# Fitting a minibinder to an actinomycete tail assembly chaperone

A site that mixes oily and charged side chains poses a chemical problem. A binder can gain by shielding nonpolar surface from water, but it pays for any polar group it buries without a partner. The target here, a tail assembly chaperone from Actinomycetes, presents such a site, with phenylalanine, leucine and methionine lying among acidic and basic residues.

The target sequence is: MGYLSAEQILTADDLKYEDVDVPEWGGTVRVREMPGTERDKFESAFLGKDGASVRMEGLEGFRARLAAATIVDEHGKPLFRSVAEAKRLGEKSATALQRVCDVATRLSRMSEADVKELAGN

The starting design, a helical minibinder of 65 residues, is: MTREEALRIFLMLPKDVQKALKEAAKKGPKAKGDPELSGVIKKVAEIWDMSDEDLDIFIEVVKEQ

Structure prediction before any mutation:
Amino acid sequence: MGYLSAEQILTADDLKYEDVDVPEWGGTVRVREMPGTERDKFESAFLGKDGASVRMEGLEGFRARLAAATIVDEHGKPLFRSVAEAKRLGEKSATALQRVCDVATRLSRMSEADVKELAGN
Amino acid sequence: MTREEALRIFLMLPKDVQKALKEAAKKGPKAKGDPELSGVIKKVAEIWDMSDEDLDIFIEVVKEQ
């Protein structure tokens, strides 16, 4: 059993996704893990120029921004590609946005068992 | 707010924000009056519309992380 080649790594389909029913919008959206560079870019928006403090303006509309970064079409292409489109998503149901964001967080972070154990759920 | 809800909110936030929240919570009573310390905690509490009681639960959950 050998180690992976660069080609094998780069061609592997390694981004997780989940299709989420959103009755408030009348259908289903696909939520996908951000690629590494997109995650880094997303994270950097919350950091001040000094690299140590939190940029509070970055937290405005957080749920919409996370949803816009993770909602993709059936081919993995983002549905919301501009800041203006992401802001419009922020006008949608907070409950719907929270549901999408919960899925996005689960896909990128920790096993469902860890969350359930910590919360007693 | 349940402890599960508090944890989900914390884990949803970007890693740099999580770090700032942990540092704020670690300071305890000495940090409660600190304008910069309360800024990031206060902002999160505003986004999720936390009551004082919810905020206490959130801070305790953050301290445990």

Every structure described here, and every gain, loss or neutral effect, is a computational estimate and not a measurement. Each candidate makes one swap in the binder and is compared with the best design so far, on which it is built.

## The binder's outer surface and the patch around target Met56

The first candidate puts isoleucine in place of Glu4, a residue in the binder's first helix that has no steady contact with the target. Given this swap, the variant is expected to fall far short of the starting design in binding. It cannot be placed on the target with confidence, and the contacts do not explain why. Glutamate often stabilizes the beginning of a helix, so the cost may lie in the binder's own fold.

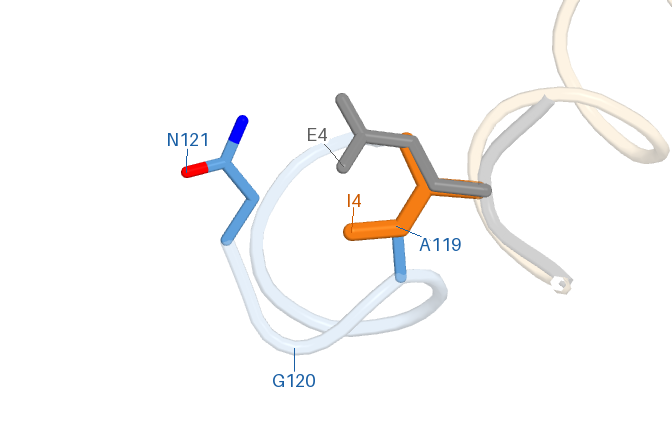
Isoleucine (orange) in place of binder Glu4 (gray), laid onto the earlier design's pose, with target Ala119, Gly120 and Asn121 in blue. In every panel, a dashed line is a polar contact in that particular model; the text goes by what most predictions agree on, which may be fewer bonds.

Next comes phenylalanine in place of Lys42, which sits in the binder's fourth helix and also makes no lasting target contact. With phenylalanine introduced, predicted affinity falls sharply, and no reliable arrangement of the complex emerges. No lost contact accounts for this, though trading a charge for an oily ring might unsettle the binder's surface.

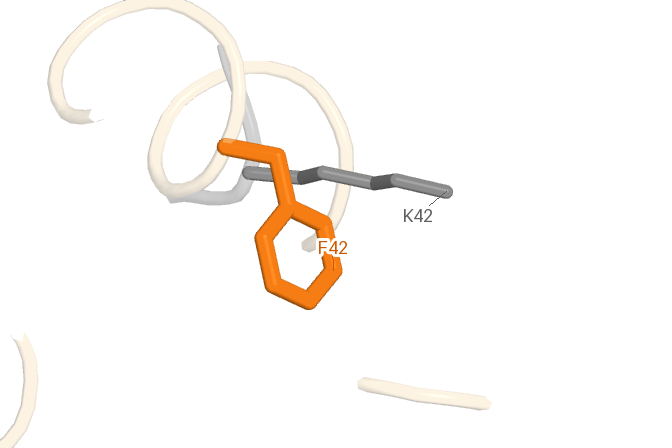
Phenylalanine in place of binder Lys42, with no target residue close enough to be drawn.

One position along, a candidate has isoleucine in place of Lys43. The lysine lies against target Met56 and Leu59 and forms a salt bridge with target Glu60. This swap within the binding region is predicted to strongly disfavor binding, and the binder's position becomes uncertain. Lysine offers a flexible carbon chain with a charged tip, and a short, branched side chain probably cannot reproduce that combination.

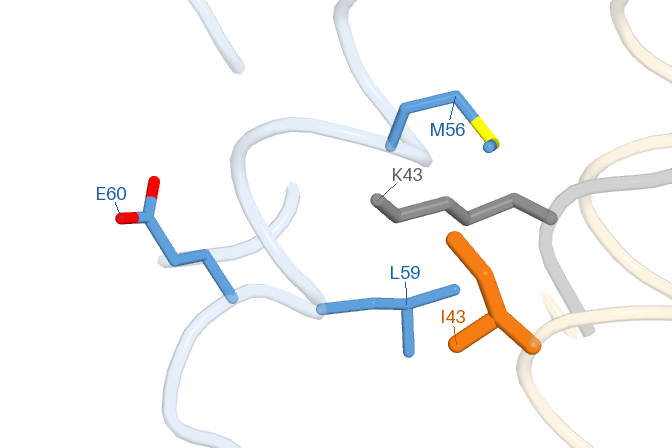
Isoleucine in place of binder Lys43, with target Met56, Leu59 and Glu60.

Valine in place of Glu4 returns to the first-helix position that has no regular partner on the target. Placed in the starting design, it shifts computed binding very unfavorably and leaves the complex poorly defined. Like isoleucine, valine removes a charge and branches next to the backbone, either of which could weaken the helix.

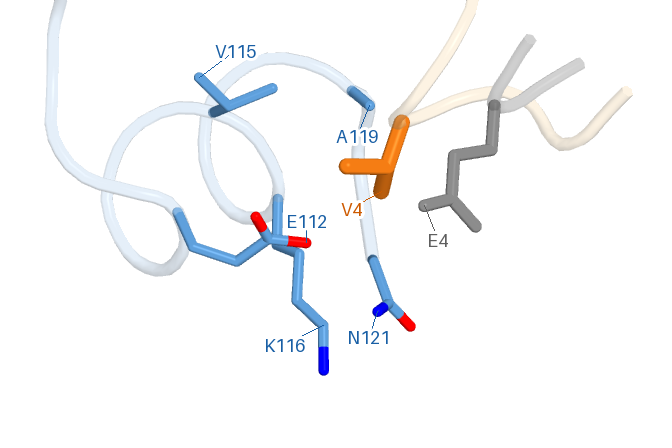
Valine in place of binder Glu4, with target Glu112, Val115, Lys116, Ala119 and Asn121.

In the fourth helix, isoleucine in place of Val40 adds one carbon to a side chain that rests on target Met56. Given that addition, the candidate is expected to bind far more weakly than the starting design. There is no trustworthy pose to inspect, so crowding against the methionine is only a possible reason.

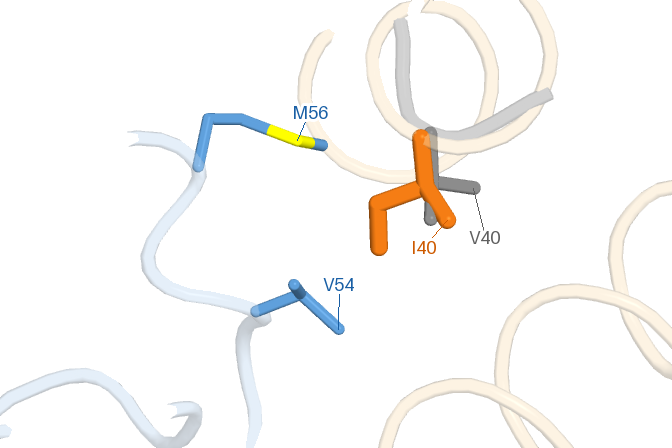
Isoleucine in place of binder Val40, laid onto the earlier design's pose, with target Val54 and Met56.

Methionine in place of Val17 alters the binder's second helix, where the valine touches target Phe46 and Val54. With methionine introduced, modelled affinity drops steeply, and the binder finds no convincing seat. Both side chains are nonpolar, which suggests that length and shape matter here as well as oiliness.

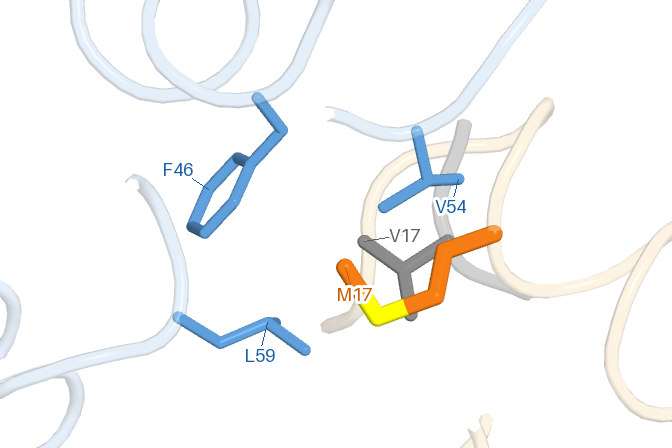
Methionine in place of binder Val17, with target Phe46, Val54 and Leu59.

Tyrosine in place of Glu4 brings an aromatic ring to the spot where glutamate makes no steady target contact. This swap is predicted to disfavor binding heavily, again without a dependable complex. Tyrosine does not branch next to the backbone, so branching cannot explain all three results at this position. Loss of the glutamate, perhaps of its charge, is the likelier common cause.

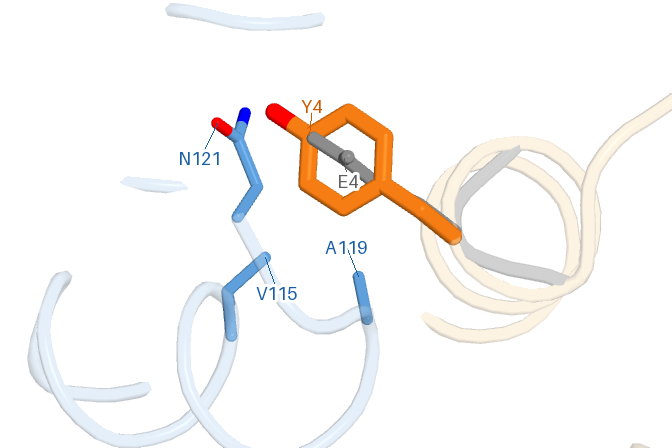
Tyrosine in place of binder Glu4, laid onto the earlier design's pose, with target Val115, Ala119 and Asn121.

Glutamine in place of Lys43 puts a neutral, polar side chain where lysine meets target Met56, Leu59 and Glu60. In the starting design, this swap moves predicted binding far downward and leaves the docking unresolved. Neither an oily nor a polar substitute serves, so lysine's reach, its charge or both appear to matter. The starting design remains the best so far.

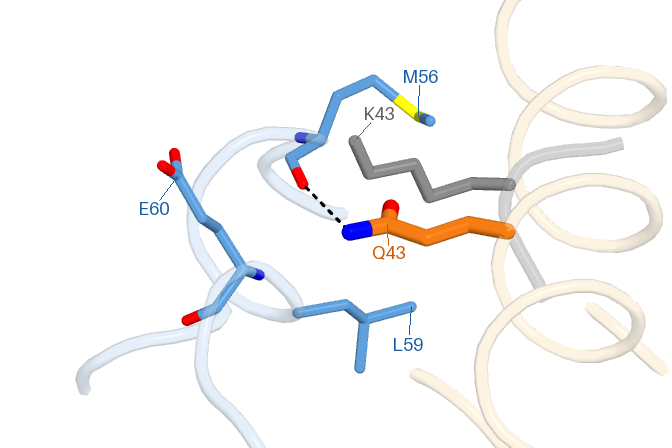
Glutamine in place of binder Lys43, with target Met56, Leu59 and Glu60.

## Around target Phe62

At the end of the binder's first helix, serine in place of Met12 shortens a side chain that contacts target Phe62, Cys101 and Asp102. Given serine, the candidate is expected to surpass the starting design in binding, and it becomes the best design so far.

The serine touches target Thr105 instead. Elsewhere, binder Arg8 settles against target Asp102, binder Asp16 is no longer close to the like charge of target Glu43, and binder Val17 loses contact with target Phe46. A small residue may let the whole binder sit more comfortably, even though it gives up the methionine's packing. Ser12 is carried forward.

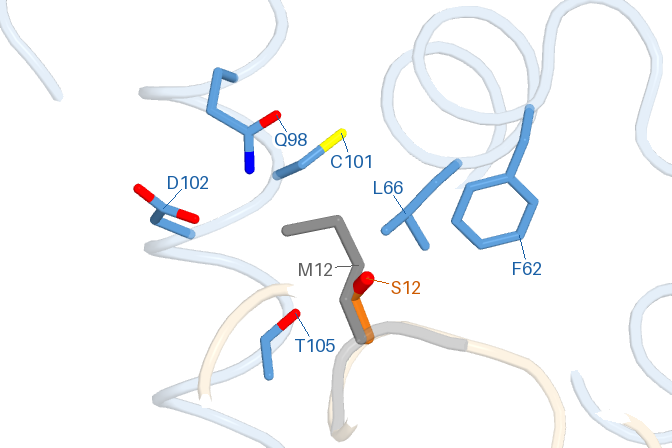
Serine in place of binder Met12, with target Phe62, Leu66, Gln98, Cys101, Asp102 and Thr105.

Leucine in place of Ile47 exchanges one isomer for another in the fourth helix. The isoleucine leans on target Leu59 and has a backbone hydrogen bond with target Arg63. With leucine introduced, computed affinity falls below that of the Ser12 design. Both interactions persist, so the contacts do not explain the decline. The position of the branch may subtly affect the fit.

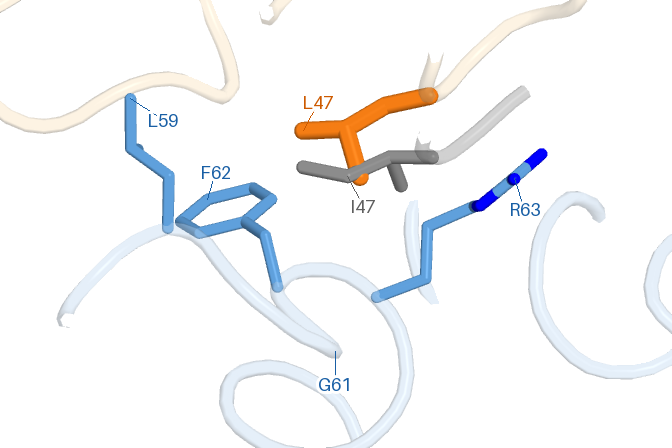
Leucine in place of binder Ile47, with target Leu59, Gly61, Phe62 and Arg63.

Phenylalanine in place of Leu13 changes the loop between the binder's first two helices, where the leucine meets target Phe62. This swap in the binding region is predicted to disfavor binding.

The ring reaches target Leu59 as well as Phe62. Binder Ser12, Pro14 and Val17 gain contacts with target Phe62, Glu43 and Phe46, respectively, but the backbone hydrogen bond between binder Lys15 and target Glu43 disappears. A side chain shaped differently from leucine probably displaces the loop, at a cost the added contacts do not repay.

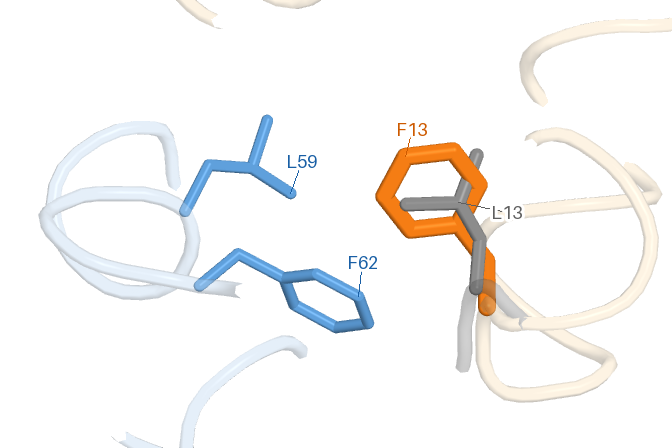
Phenylalanine in place of binder Leu13, with target Leu59 and Phe62.

Another candidate has proline in place of Leu13, at the same contact with target Phe62. Placed in the best design so far, it shifts modelled binding very unfavorably, and no credible pose results. Proline restricts the backbone and lacks leucine's reach. Directly before binder Pro14, it may distort the loop as well as spoil the fit.

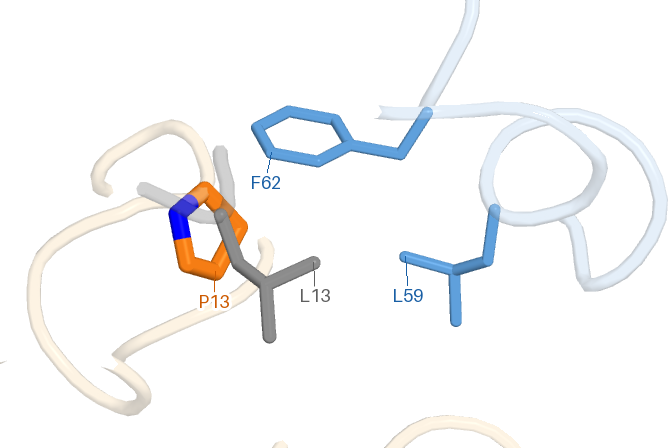
Proline in place of binder Leu13, with target Leu59 and Phe62.

## The target's Val54 loop and the charged edge at Asp102

Leucine in place of Val17 enlarges a second-helix residue that, in the Ser12 design, touches target Val54 and Leu59. Given leucine, the variant is expected to fall far short of the best design so far, and its placement is unreliable. Together with the methionine result, this suggests a space suited to compact valine and poorly suited to longer side chains.

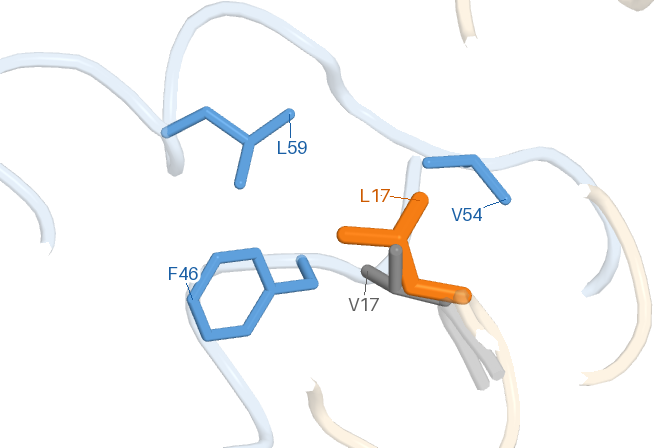
Leucine in place of binder Val17, with target Phe46, Val54 and Leu59.

A turn farther along the helix, valine in place of Ala20 enlarges a residue that only grazes target Val54. With valine introduced, predicted affinity holds about steady. The new side chain makes fuller contact with target Val54, as does binder Val40, but this packing brings no clear benefit, perhaps because valine suits a helix less well than alanine. Ala20 stays.

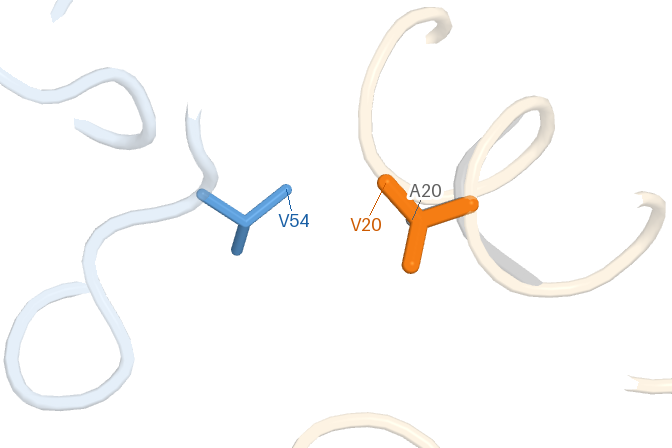
Valine in place of binder Ala20, with target Val54.

In the first helix, lysine in place of Arg8 keeps a positive charge where arginine lies against target Asp102 and forms a salt bridge with it. The swap is computed to disfavor binding. Lysine still touches the aspartate, but the salt bridge is gone. Arginine's longer reach and broad, hydrogen-bonding tip probably meet the carboxylate in a way that lysine cannot.

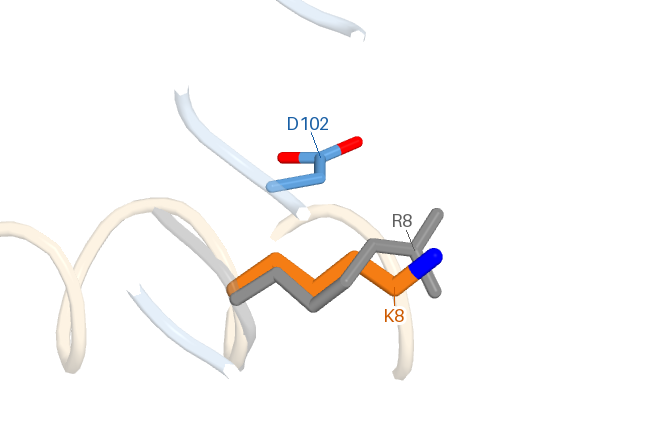
Lysine in place of binder Arg8, with target Asp102.

Valine in place of Asp16 removes a charge near the start of the second helix, where the aspartate sits against target Leu47. Placed in the Ser12 design, it shifts predicted binding very favorably, making this the best design so far.

The valine nestles among target Phe46, Leu47 and Val54. Binder Val40 gains contact with target Val54 and binder Lys43 with target Met56, while binder Ile47 parts from target Leu59. The likely reason is that an oily patch now meets an oily side chain instead of a carboxylate that prefers water. Relief of repulsion is a weaker explanation, since the close approach to target Glu43 is already absent in the Ser12 design. Val16 is carried forward with Ser12.

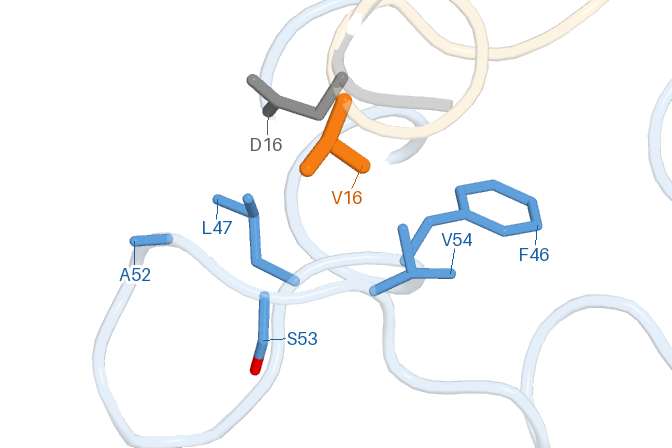
Valine in place of binder Asp16, with target Phe46, Leu47, Ala52, Ser53 and Val54.

## From target Phe62 across to Arg109

Tyrosine in place of Leu13 revisits the loop residue that rests on target Phe62. Given tyrosine, the candidate is expected to bind far less well than the best design so far, and it has no well-defined position on the target. Burying a hydroxyl could add a penalty, but the inference that also covers phenylalanine and proline is that this spot prefers leucine's size and shape.

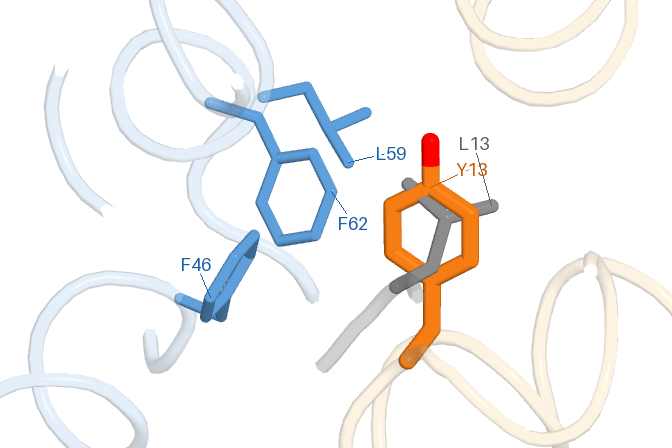
Tyrosine in place of binder Leu13, with target Phe46, Leu59 and Phe62.

Tyrosine in place of Trp48 puts a smaller aromatic ring in the fourth helix. The tryptophan lies against target Phe62 and Arg63 and hydrogen-bonds to target Gln98. With tyrosine introduced, modelled affinity falls.

Tyrosine touches target Arg63 and Gln98 and keeps the hydrogen bond, but no longer reaches target Phe62. Binder Ser12 trades its contact with target Thr105 for a hydrogen bond to target Gln98, binder Pro14 meets target Leu59, and binder Lys15 nears the like charge of target Arg39. Lost aromatic packing and the new repulsion may both contribute, and Trp48 stays.

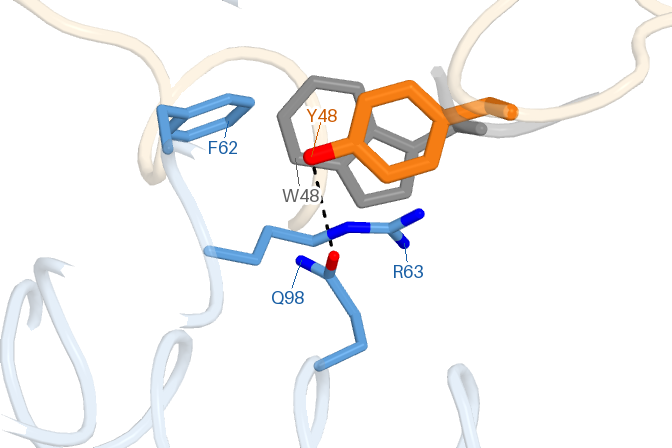
Tyrosine in place of binder Trp48, with target Phe62, Arg63 and Gln98.

Tyrosine in place of Leu11 changes a first-helix residue that lies along target Arg109. This swap has a roughly neutral influence on predicted binding. The ring contacts the same arginine, which suggests that either side chain gives it an adequate surface to rest on. Leu11 is retained.

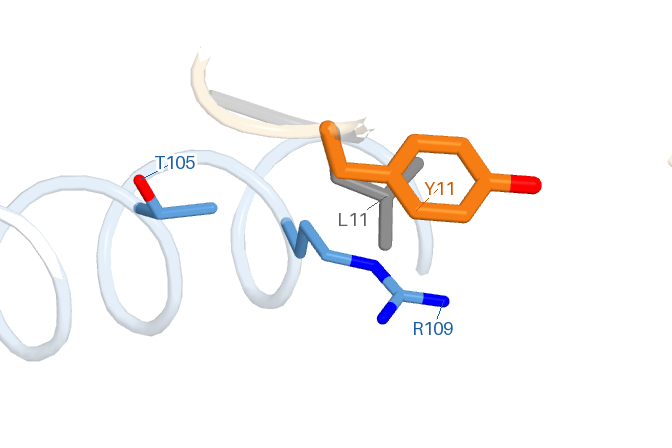
Tyrosine in place of binder Leu11, with target Thr105 and Arg109.

## The interface as a whole

The best design overall carries serine in place of Met12 and valine in place of Asp16, and it is predicted to bind far better than the starting design. Its interface is modelled with confidence.

Its sequence is: MTREEALRIFLSLPKVVQKALKEAAKKGPKAKGDPELSGVIKKVAEIWDMSDEDLDIFIEVVKEQ

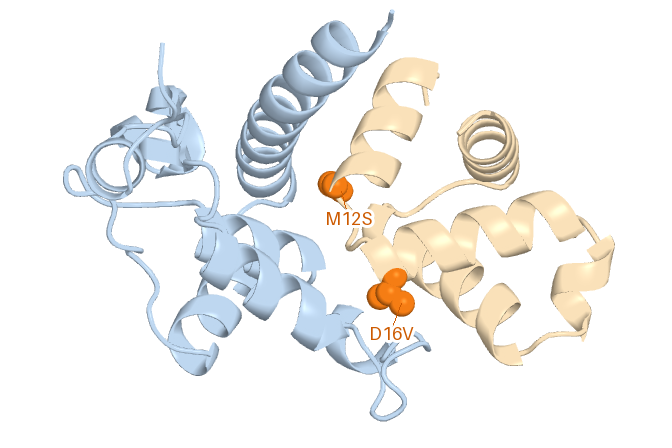
The whole final complex, with the target in pale blue, the binder in pale orange and the changed side chains, Ser12 and Val16, as orange spheres.

The predictions favor a binder that covers the target's nonpolar patch with closely fitted side chains. Compact valines at binder positions 16, 17 and 40 together meet target Phe46, Leu47, Val54, Met56 and Leu59. Binder Leu13, Pro14 and Trp48 gather around target Phe62, with the tryptophan also hydrogen-bonding to target Gln98. At binder position 12, small, polar serine is preferred to methionine.

Around that core, they favor arginine at binder position 8 for its salt bridge to target Asp102. They also favor lysine at position 43, which lies along target Met56 and Leu59, although its salt bridge to target Glu60 is absent from the final complex. Binder Lys15 pairs with target Glu112, and backbone hydrogen bonds link binder Lys15 to target Glu43 and binder Ile47 to target Arg63. There is some latitude at binder positions 11 and 20, which accept tyrosine and valine, respectively.

On the binder, the predictions argue against aspartate at position 16, longer side chains at 17 or 40, an aromatic ring or proline at 13, leucine at 47 and tyrosine at 48. They also disfavor replacing the charges of Glu4 and Lys42 with hydrophobic or aromatic side chains, even though neither residue holds a steady contact with the target.